# Designing an antibody Fv against a ketosteroid isomerase-like protein

The target is a ketosteroid isomerase-like protein from Propionibacteriales: MTSTPDLHTAAQAFVAEAERMTNQRDVDGIRDVFAEDGHQVAVLDGILIESRGIDEIHSAWRTMCAFMERRAMFVEKSLVAADRTTIVNEWTGTVAGRRSARGIEVWRRGEDGRVVDQRLYGFLDPRPESSPVAGLRMLASHPLTALALARARRNP

The starting Fv, with heavy (HC) and light (LC) chains each numbered sequentially: VH: EVQLQQPGPVLVKPGASVRMSCKASGYNTDGILINWVKQSHGKSLEWIGIIRLSGSLEKYNQKFKGKATLTVDTSSSTAYMELNSLTSEDSAVYYCTRWRSRLQSFYDEDYWGQGTSVTVSS VL: DVVLTQTPLSLPVNIGDQASISCKSTKSLEDKYGVNSLDWYLQKPGQSPQLLIYLASIRASGVPDRFSGSGSGTDFTLKISRVEAEDLGVYYCFQDKDGPTFGSGTKLEIK

A model of the two together, with the target as the first chain:
């Protein structure tokens, strides 16, 4: 596979199958995706979850599939960019039939084509919004960051 | 690399059963999916079913339910297929295969066993 | 079940000829991204099938550029621009979008 259209087509197929696997709770399918020494990092609503090696990745995926089933979470994934080693997709989701979750995934493949590193950044809280309530949440949880942002807005 | 090893030809009597193996070797074999395929002499290929070497997934083509039984021995990374109540229509070459994973769309690695020829003779 | 119908069933050629093989599917193999999950295999005499083309148009590793795949939805074509002796055998299309099925086969043979 050497052409840019072939790379794009293959990346779209990967993202489509990742979406299917997510929505169908394909717990064991993750073992076909990652290298044996693969590494996954997820940052979901500011919480870091790190898995090293296929057994930890499989265990974390089993837990996530159970969560998604209990919360009736369903996703739609869209390819953003790809090259020979990297695939980037966005996703959106519904949780309990309402409020959109969203995020981005970066997948890096090794020489044998299996994923050696995957980064997930996402929000499962369906209310990321620019509102006074969101500002109060930020101030309560990250007061120094909120103050720094306020100071930056006043004195650019 | 994954390799799939199948036994050589077998001759069996009508009405008997036959159990054939597919031994997977190579890297990361526990989670792979093994498909079984029938090819009657001079004809196309028919999918029989699929089984994961961990034993966690097992599906059959409706046509082969009751005829074929798929099992695994996880300790030896070996998939098995048993065909029961053999008739002359069961004479065929039977392949085990790990065809390209849909989740690994950049992979073009396709692994087929050499096939086991089953001849059912009166 | 998705049925894959190949034409012709037998394709006699001379070495150096162009060959064209058609595969028609009873259901669309195209997903929401426009990706078509149709593969092509060659089975040489006495051998297991070997992958030639996947996702309708992508050549597998080691497959010469004289092989090309095209098509979308329900209609797909495999072309060989200049047939060589090593290309003889039976060609099958294959899909696994909705339960795995193989086409009826096209035997490429010398006139």
């Amino acid at each position: 596979m050497t052409s840019t259209p072939d790379l794009h087509t293959a990346a779209q197929a990967f993202v489509a199958e990742a979406e299917r696997m997510t929505n169908q709770r394909d717990v064991d399918g993750i073992r076909d995706v990652f290298a044996e020494d693969g590494h996954q990092v997820a940052v979901l609503d500011g919480i870091l979850i790190e898995s090293r090696g296929i057994d930890e990745i499989h265990s974390a995926w089993r837990t996530m599939c159970a969560f998604m089933e209990r919360r009736a979470m369903f996703v739609e994934k869209s390819l953003v960019a790809a090259d020979r080693t990297t695939i980037v997709n966005e996703w959106t989701g519904t949780v309990a039939g309402r409020r959109s979750a969203r995020g981005i995934e970066v997948w890096r493949r090794g020489e044998d084509g299996r994923v050696v590193d995957q980064r997930l950044y996402g929000f499962l809280d369906p209310r990321p919004e620019s509102s006074p309530v969101a500002g109060l949440r930020m101030l309560a949880s990250h007061p120094l960051t909120a103050l720094a942002l306020a100071r930056a807005r006043r004195n650019p | 690399e994954v390799q799939l090893q199948q036994p050589g030809p077998v001759l069996v009597k009508p009405g008997a059963s036959v159990r054939m193996s597919c031994k997977a070797s190579g890297y990361n074999t526990d989670g792979i999916l093994i498909n079984w395929v029938k090819q009657s002499h001079g004809k196309s290929l028919e999918w029989i079913g699929i089984i994961r070497l961990s034993g966690s997934l097992e599906k059959y083509n409706q046509k082969f339910k009751g005829k074929a039984t798929l099992t695994v021995d996880t300790s030896s990374s070996t998939a098995y297929m048993e065909l029961n109540s053999l008739t002359s229509e069961d004479s065929a070459v039977y392949y085990c295969t790990r065809w390209r994973s849909r989740l690994q769309s950049f992979y073009d690695e396709d692994y087929w066993g050499q096939g086991t020829s089953v001849t059912v003779s009166s | 079940d998705v049925v894959l119908t190949q034409t012709p069933l037998s394709l006699p050629v001379n070495i150096g000829d162009q060959a064209s093989i058609s595969c028609k599917s009873t259901k669309s193999l195209e997903d929401k991204y426009g990706v078509n999950s149709l593969d092509w295999y060659l089975q040489k005499p006495g051998q297991s099938p070997q992958l030639l083309i996947y996702l309708a148009s992508i050549r597998a590793s080691g497959v010469p550029d004289r092989f090309s795949g095209s098509g979308s939805g329900t209609d797909f074509t495999l072309k060989i621009s200049r047939v060589e002796a090593e290309d003889l055998g039976v060609y099958y299309c294959f899909q696994d979008k909705d339960g795995p099925t193989f086409g009826s086969g096209t035997k490429l043979e010398i006139k």

All structures and effects on binding here are computed predictions, untested by experiment.

## Round 1

Problem: What does mutating HC L to F at position 103, in CDR-H3, do?

Solution: The design ranks higher and becomes the parent sequence. L103 packs against target E17 and V33, while F103 also reaches F14 and M21. The larger ring probably fills this mostly hydrophobic patch better. HC S56 also gains a hydrogen bond to target R31.

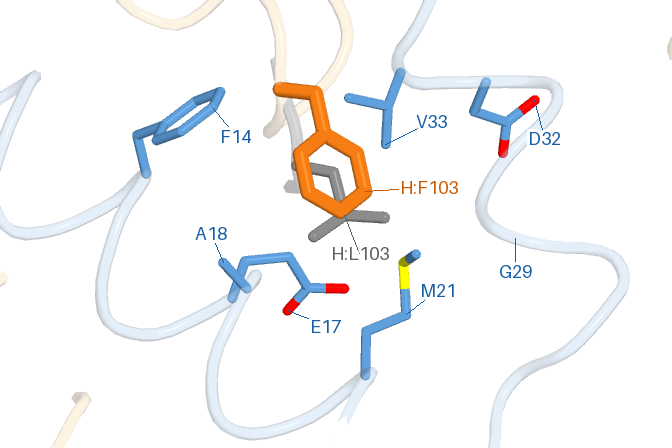
HC L to F at position 103 near target F14, E17, M21 and V33, with the old side chain gray, the new orange and the target blue. Here and below, any dashes link polar atoms that lie close in one sampled model; some don't hold up in repeat predictions, and the text doesn't count them.

## Round 2

Problem: How does LC Y to L at framework position 54 fare?

Solution: It ranks about the same, so the parent sequence stays. Y54 only grazes target T2 and L54 has no steady contact, suggesting that the tyrosine contributes little.

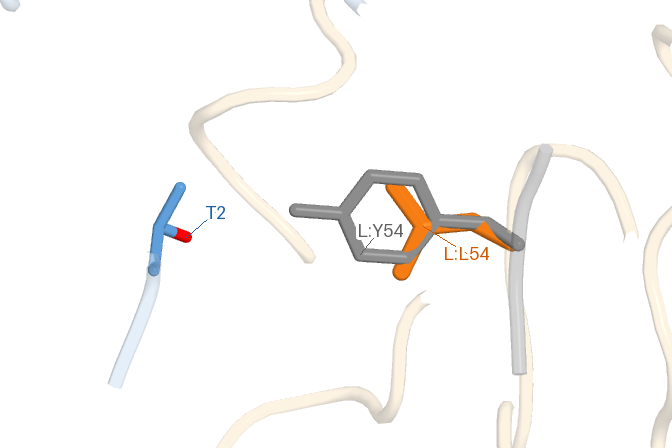
LC Y to L at position 54, with target T2.

## Round 3

Problem: What follows from HC R to K at position 52 (CDR-H2) with HC Y to D at position 107 (CDR-H3)?

Solution: The pair ranks far lower and is dropped. In the parent sequence, HC R52 bonds to target E36 and the R31 backbone, and HC Y107 lies against target E111, D112 and G113. The variant cannot be placed reliably. Aspartate may be repelled by that acidic loop, but either mutation could be responsible.

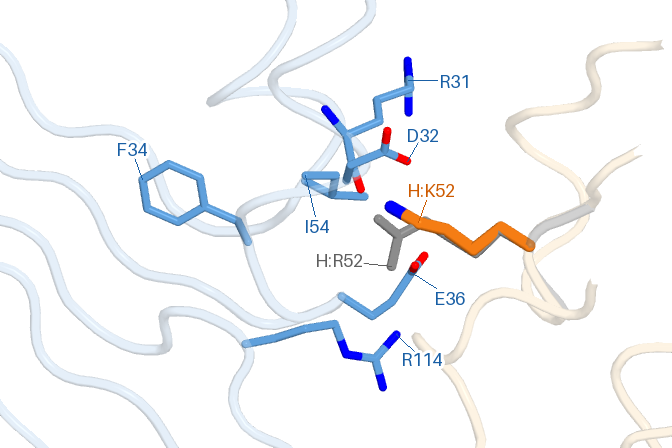
HC R to K at position 52, laid onto the earlier pose, near target R31, E36 and R114.

## Round 4

Problem: What about HC F to L at position 103 with HC F to V at position 106, both in CDR-H3?

Solution: This ranks lower and is not kept. The pose shifts, though L103 retains the packing partners of F103. F106 rests on target L7, A10, A11, I87 and R109, whereas V106 reaches only T2. That loss plausibly hurts, but round 1 suggests that leucine at 103 costs something too.

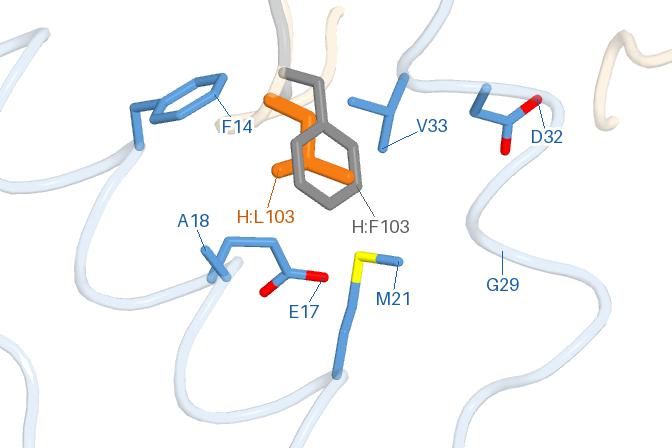
HC F to L at position 103, among target F14, E17, M21 and V33.

## Round 5

Problem: How does the design respond to LC V to W at position 35, in CDR-L1?

Solution: It ranks far lower, and valine stays. V35 sits against target T9 and A13, while the W35 variant has no dependable pose. Tryptophan is probably too bulky so close to the helix.

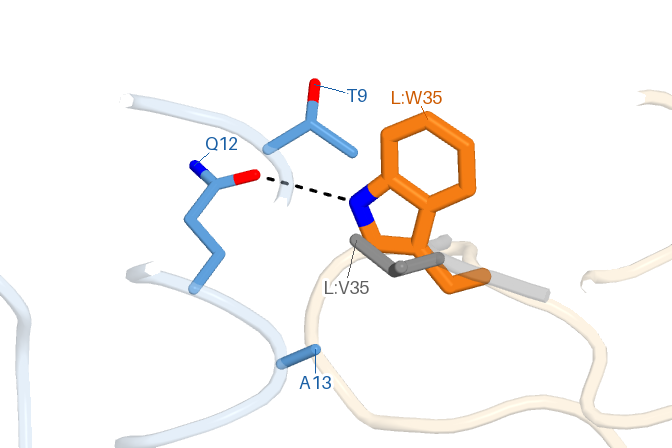
LC V to W at position 35, beside target T9, Q12 and A13.

## Round 6

Problem: What comes of HC S to R at position 54, in CDR-H2?

Solution: The ranking is essentially unchanged, as the parent sequence remains. S54 brushes target E36, and R54 forms a salt bridge with it. The cost of shedding water and fixing a flexible side chain may cancel the attraction.

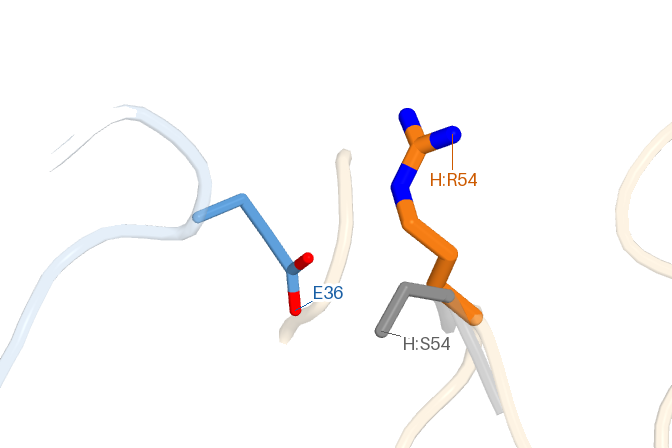
HC S to R at position 54, with target E36.

## Round 7

Problem: Where does LC Y to H at position 33, in CDR-L1, leave the design?

Solution: It ranks higher and is carried forward. The smaller ring keeps its packing on target A16 and its hydrogen bond to the K77 backbone, but leaves Q12 and V15. As the pose shifts, HC R52 gains a salt bridge with target D26 and packs against D28. The benefit may come from this repositioning.

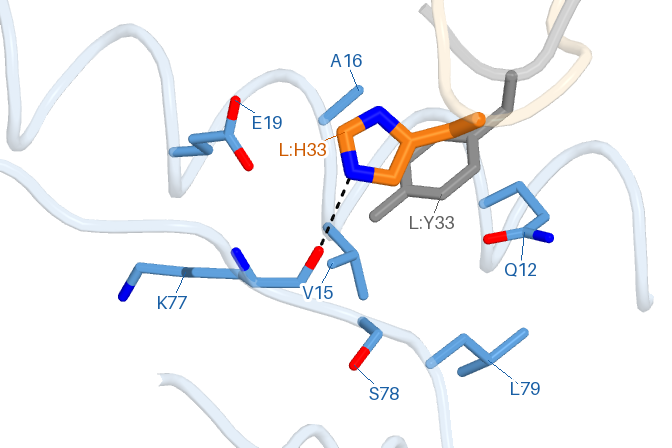
LC Y to H at position 33, near target Q12, V15, A16 and K77.

## Round 8

Problem: What happens with HC R to Y at position 52?

Solution: The variant ranks far lower and is discarded. Y52 still packs against target D28 but loses the salt bridge to D26, suggesting that this acidic patch favors a positive partner. LC H33 also loses its bond to target K77.

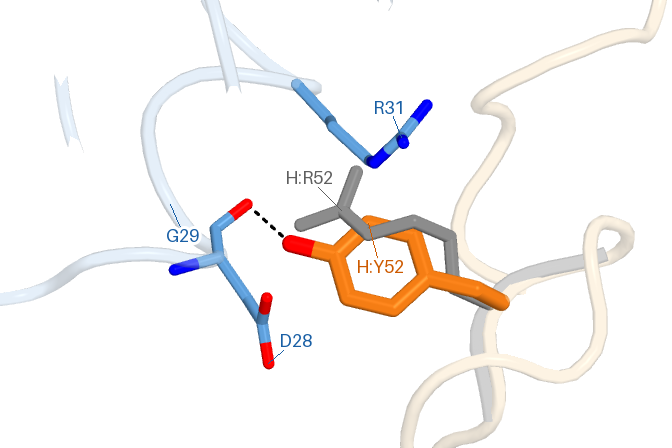
HC R to Y at position 52, with the old binder laid onto the new pose, near target D28, G29 and R31.

## Round 9

Problem: How do LC D to W at position 31 (CDR-L1) and LC S to H at position 57 (CDR-L2) fare together?

Solution: They rank far lower, and neither is kept. D31 and S57 only skim target A16 and D6, respectively, yet the variant has no credible pose. Crowding by either ring is possible, but the contacts do not settle the cause.

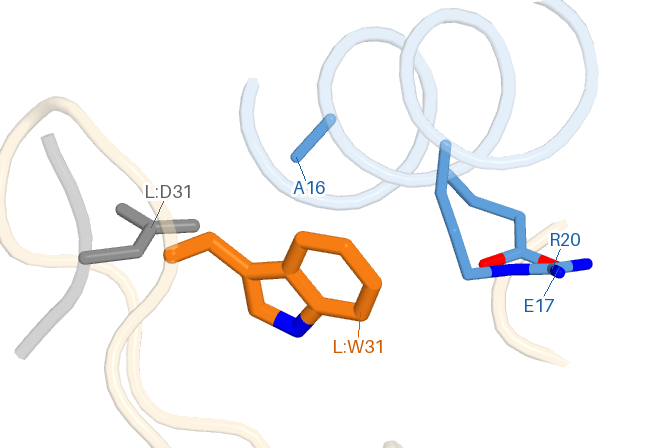
LC D to W at position 31, near target A16, E17 and R20.

## Round 10

Problem: What results from HC Y to L at position 107 with LC Y to W at position 54?

Solution: Ranking higher, this becomes the parent sequence. HC L107 keeps the packing on target D112 and G113 but gives up E111, including a backbone hydrogen bond. LC W54 lightly touches target A10, where tyrosine has no steady contact. HC R102, Q104 and F106 gain packing on target A13, G113 and R84, respectively. CDR-H3 may sit better, though neither mutation can be credited alone.

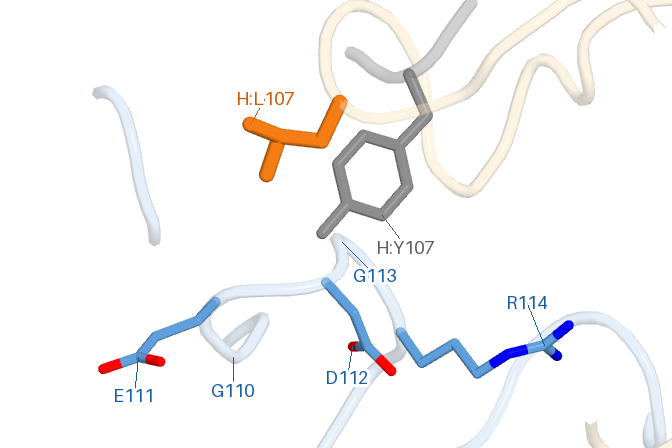
HC Y to L at position 107, beside target E111, D112 and G113.

## Round 11

Problem: What is the effect of HC S to I at position 105, in CDR-H3?

Solution: The design ranks lower, so serine stays. S105 grazes target A10 and R109. I105 packs against A10, but HC F103 loses a backbone hydrogen bond to target R109. The branched side chain may disturb the loop.

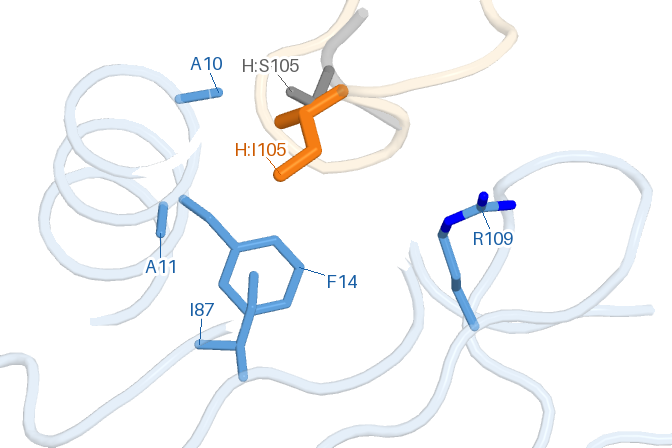
HC S to I at position 105, near target A10, F14 and R109.

## Round 12

Problem: What does LC S to V at position 57 do?

Solution: It ranks about level with the parent sequence and is not adopted. Serine brushes target D6, and valine brushes D6 and T9, probably too lightly to matter.

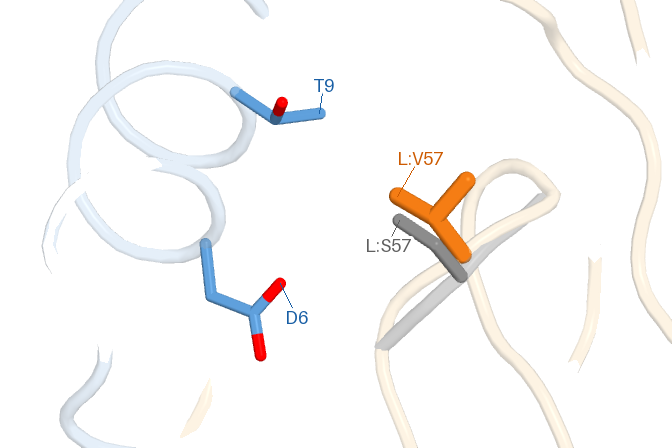
LC S to V at position 57, with target D6 and T9.

## Round 13

Problem: What happens when HC F to V at position 106 joins LC L to N at position 55, in CDR-L2?

Solution: The combination ranks far lower and is set aside. HC F106 packs against target L7, A10 and R84, while V106 merely grazes A10. LC L55 rests on target T9, while N55 only brushes A13. Both lose nonpolar packing, so either or both may account for the drop.

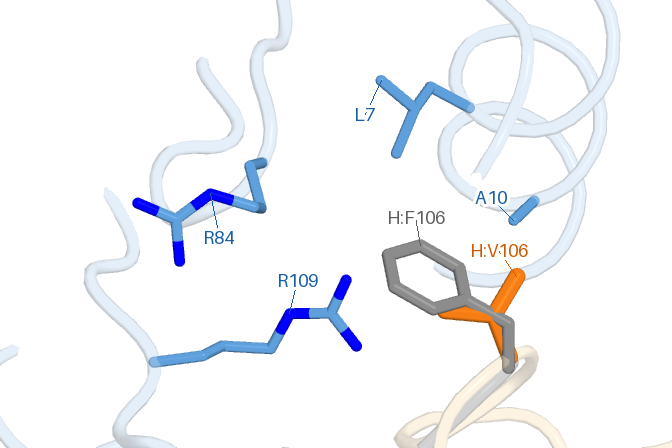
HC F to V at position 106, near target L7, A10, R84 and R109.

## Round 14

Problem: How does HC R to N at position 52 fare with LC I to K at position 58, in CDR-L2?

Solution: The variant ranks far lower, leaving the parent sequence in place. HC R52 pairs with target D26, and LC I58 packs against target D6 and T9. With both replaced, no reliable pose emerges. Losing the arginine's charge fits round 8, though the lysine may also contribute.

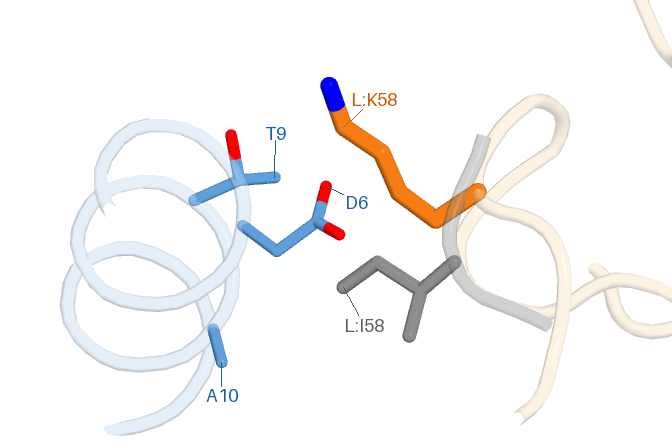
LC I to K at position 58, beside target D6, T9 and A10.

## Round 15

Problem: What comes of HC Y to G at position 27 (CDR-H1) with HC F to G at position 103?

Solution: Together they rank far lower and are dropped. Y27 hydrogen-bonds to the backbone of target E36, whereas G27 has no steady contact. G103 only skims the patch that F103 fills. The pose shifts, and the salt bridges from HC R52 and R98 disappear. Lost side chains and added flexibility could both matter, at either position.

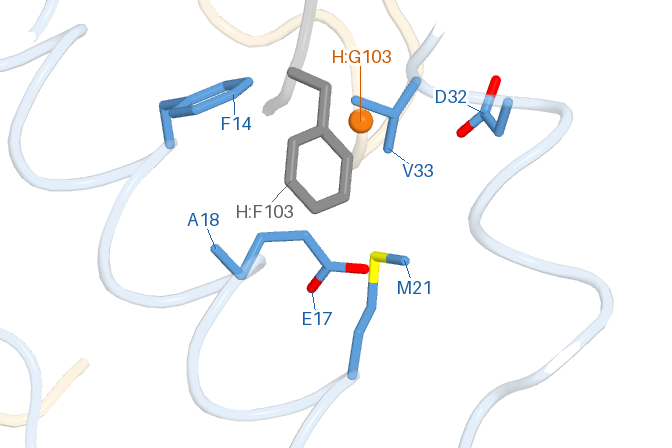
HC F to G at position 103, among target F14, E17, A18, M21 and V33.

## Round 16

Problem: How does HC R to Y at position 98, in CDR-H3, compare?

Solution: It ranks far lower, so arginine stays. R98 forms a salt bridge with target D32, while Y98 makes only a hydrogen bond to it. That charge pair apparently outweighs any repulsion from nearby target R114.

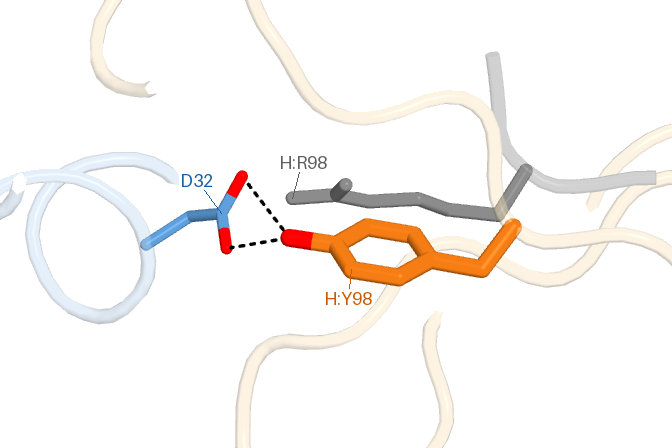
HC R to Y at position 98, with target D32.

## Round 17

Problem: What follows from HC F to Y at position 106?

Solution: The two rank about equally, and phenylalanine stays. Y106 keeps target L7 and A10, adds T2, and trades packing on R84 for a hydrogen bond to its backbone. The shared ring seems to matter more than the hydroxyl.

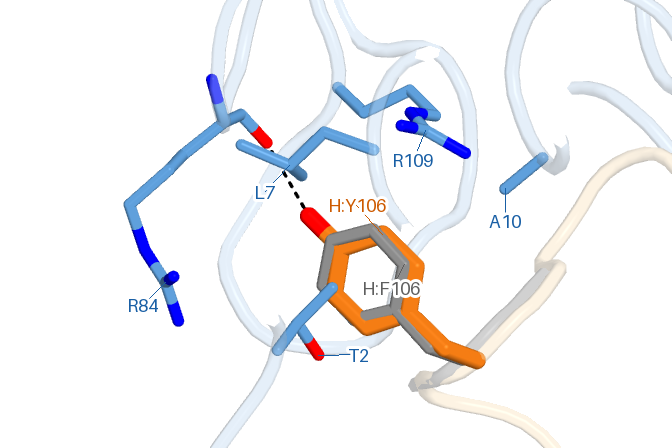
HC F to Y at position 106, near target T2, L7, A10 and R84.

## The resulting design

The best design, from round 10, ranks far higher than the start and has a confidently predicted interface. It carries HC F103, HC L107, LC H33 and LC W54.

Its sequence is: VH: EVQLQQPGPVLVKPGASVRMSCKASGYNTDGILINWVKQSHGKSLEWIGIIRLSGSLEKYNQKFKGKATLTVDTSSSTAYMELNSLTSEDSAVYYCTRWRSRFQSFLDEDYWGQGTSVTVSS VL: DVVLTQTPLSLPVNIGDQASISCKSTKSLEDKHGVNSLDWYLQKPGQSPQLLIWLASIRASGVPDRFSGSGSGTDFTLKISRVEAEDLGVYYCFQDKDGPTFGSGTKLEIK

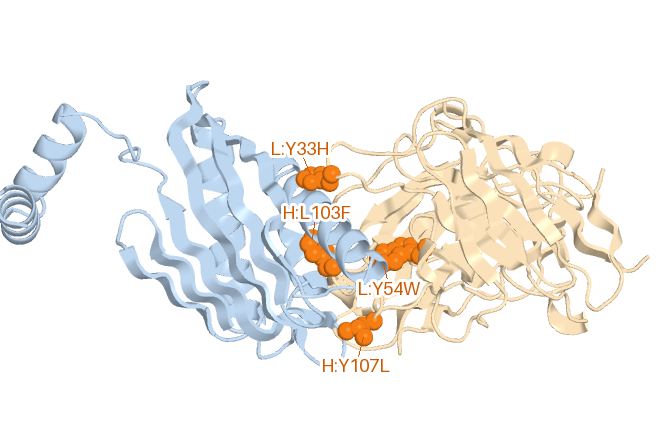
The final complex, with the target pale blue, the binder pale orange and the mutated side chains as orange spheres.

## What this target wants

The predictions favor two aromatic anchors in CDR-H3: HC F103 against target F14, E17, A18, M21 and V33, and HC F106, or tyrosine, against target L7 and A10. They also favor arginines at HC 52 and 98, paired with target D26 and D32.

Along the target's first helix, they favor LC H33 over tyrosine and a compact LC V35. Nonpolar LC L55 and I58 pack there too, though neither is tested alone. HC L107 and LC W54 are favored as a pair.

The predictions argue against shrinking the anchors, replacing those arginines with neutral residues, or adding bulk at LC 35 or HC 105. Extra peripheral contacts, even a salt bridge from HC 54, bring no clear predicted gain.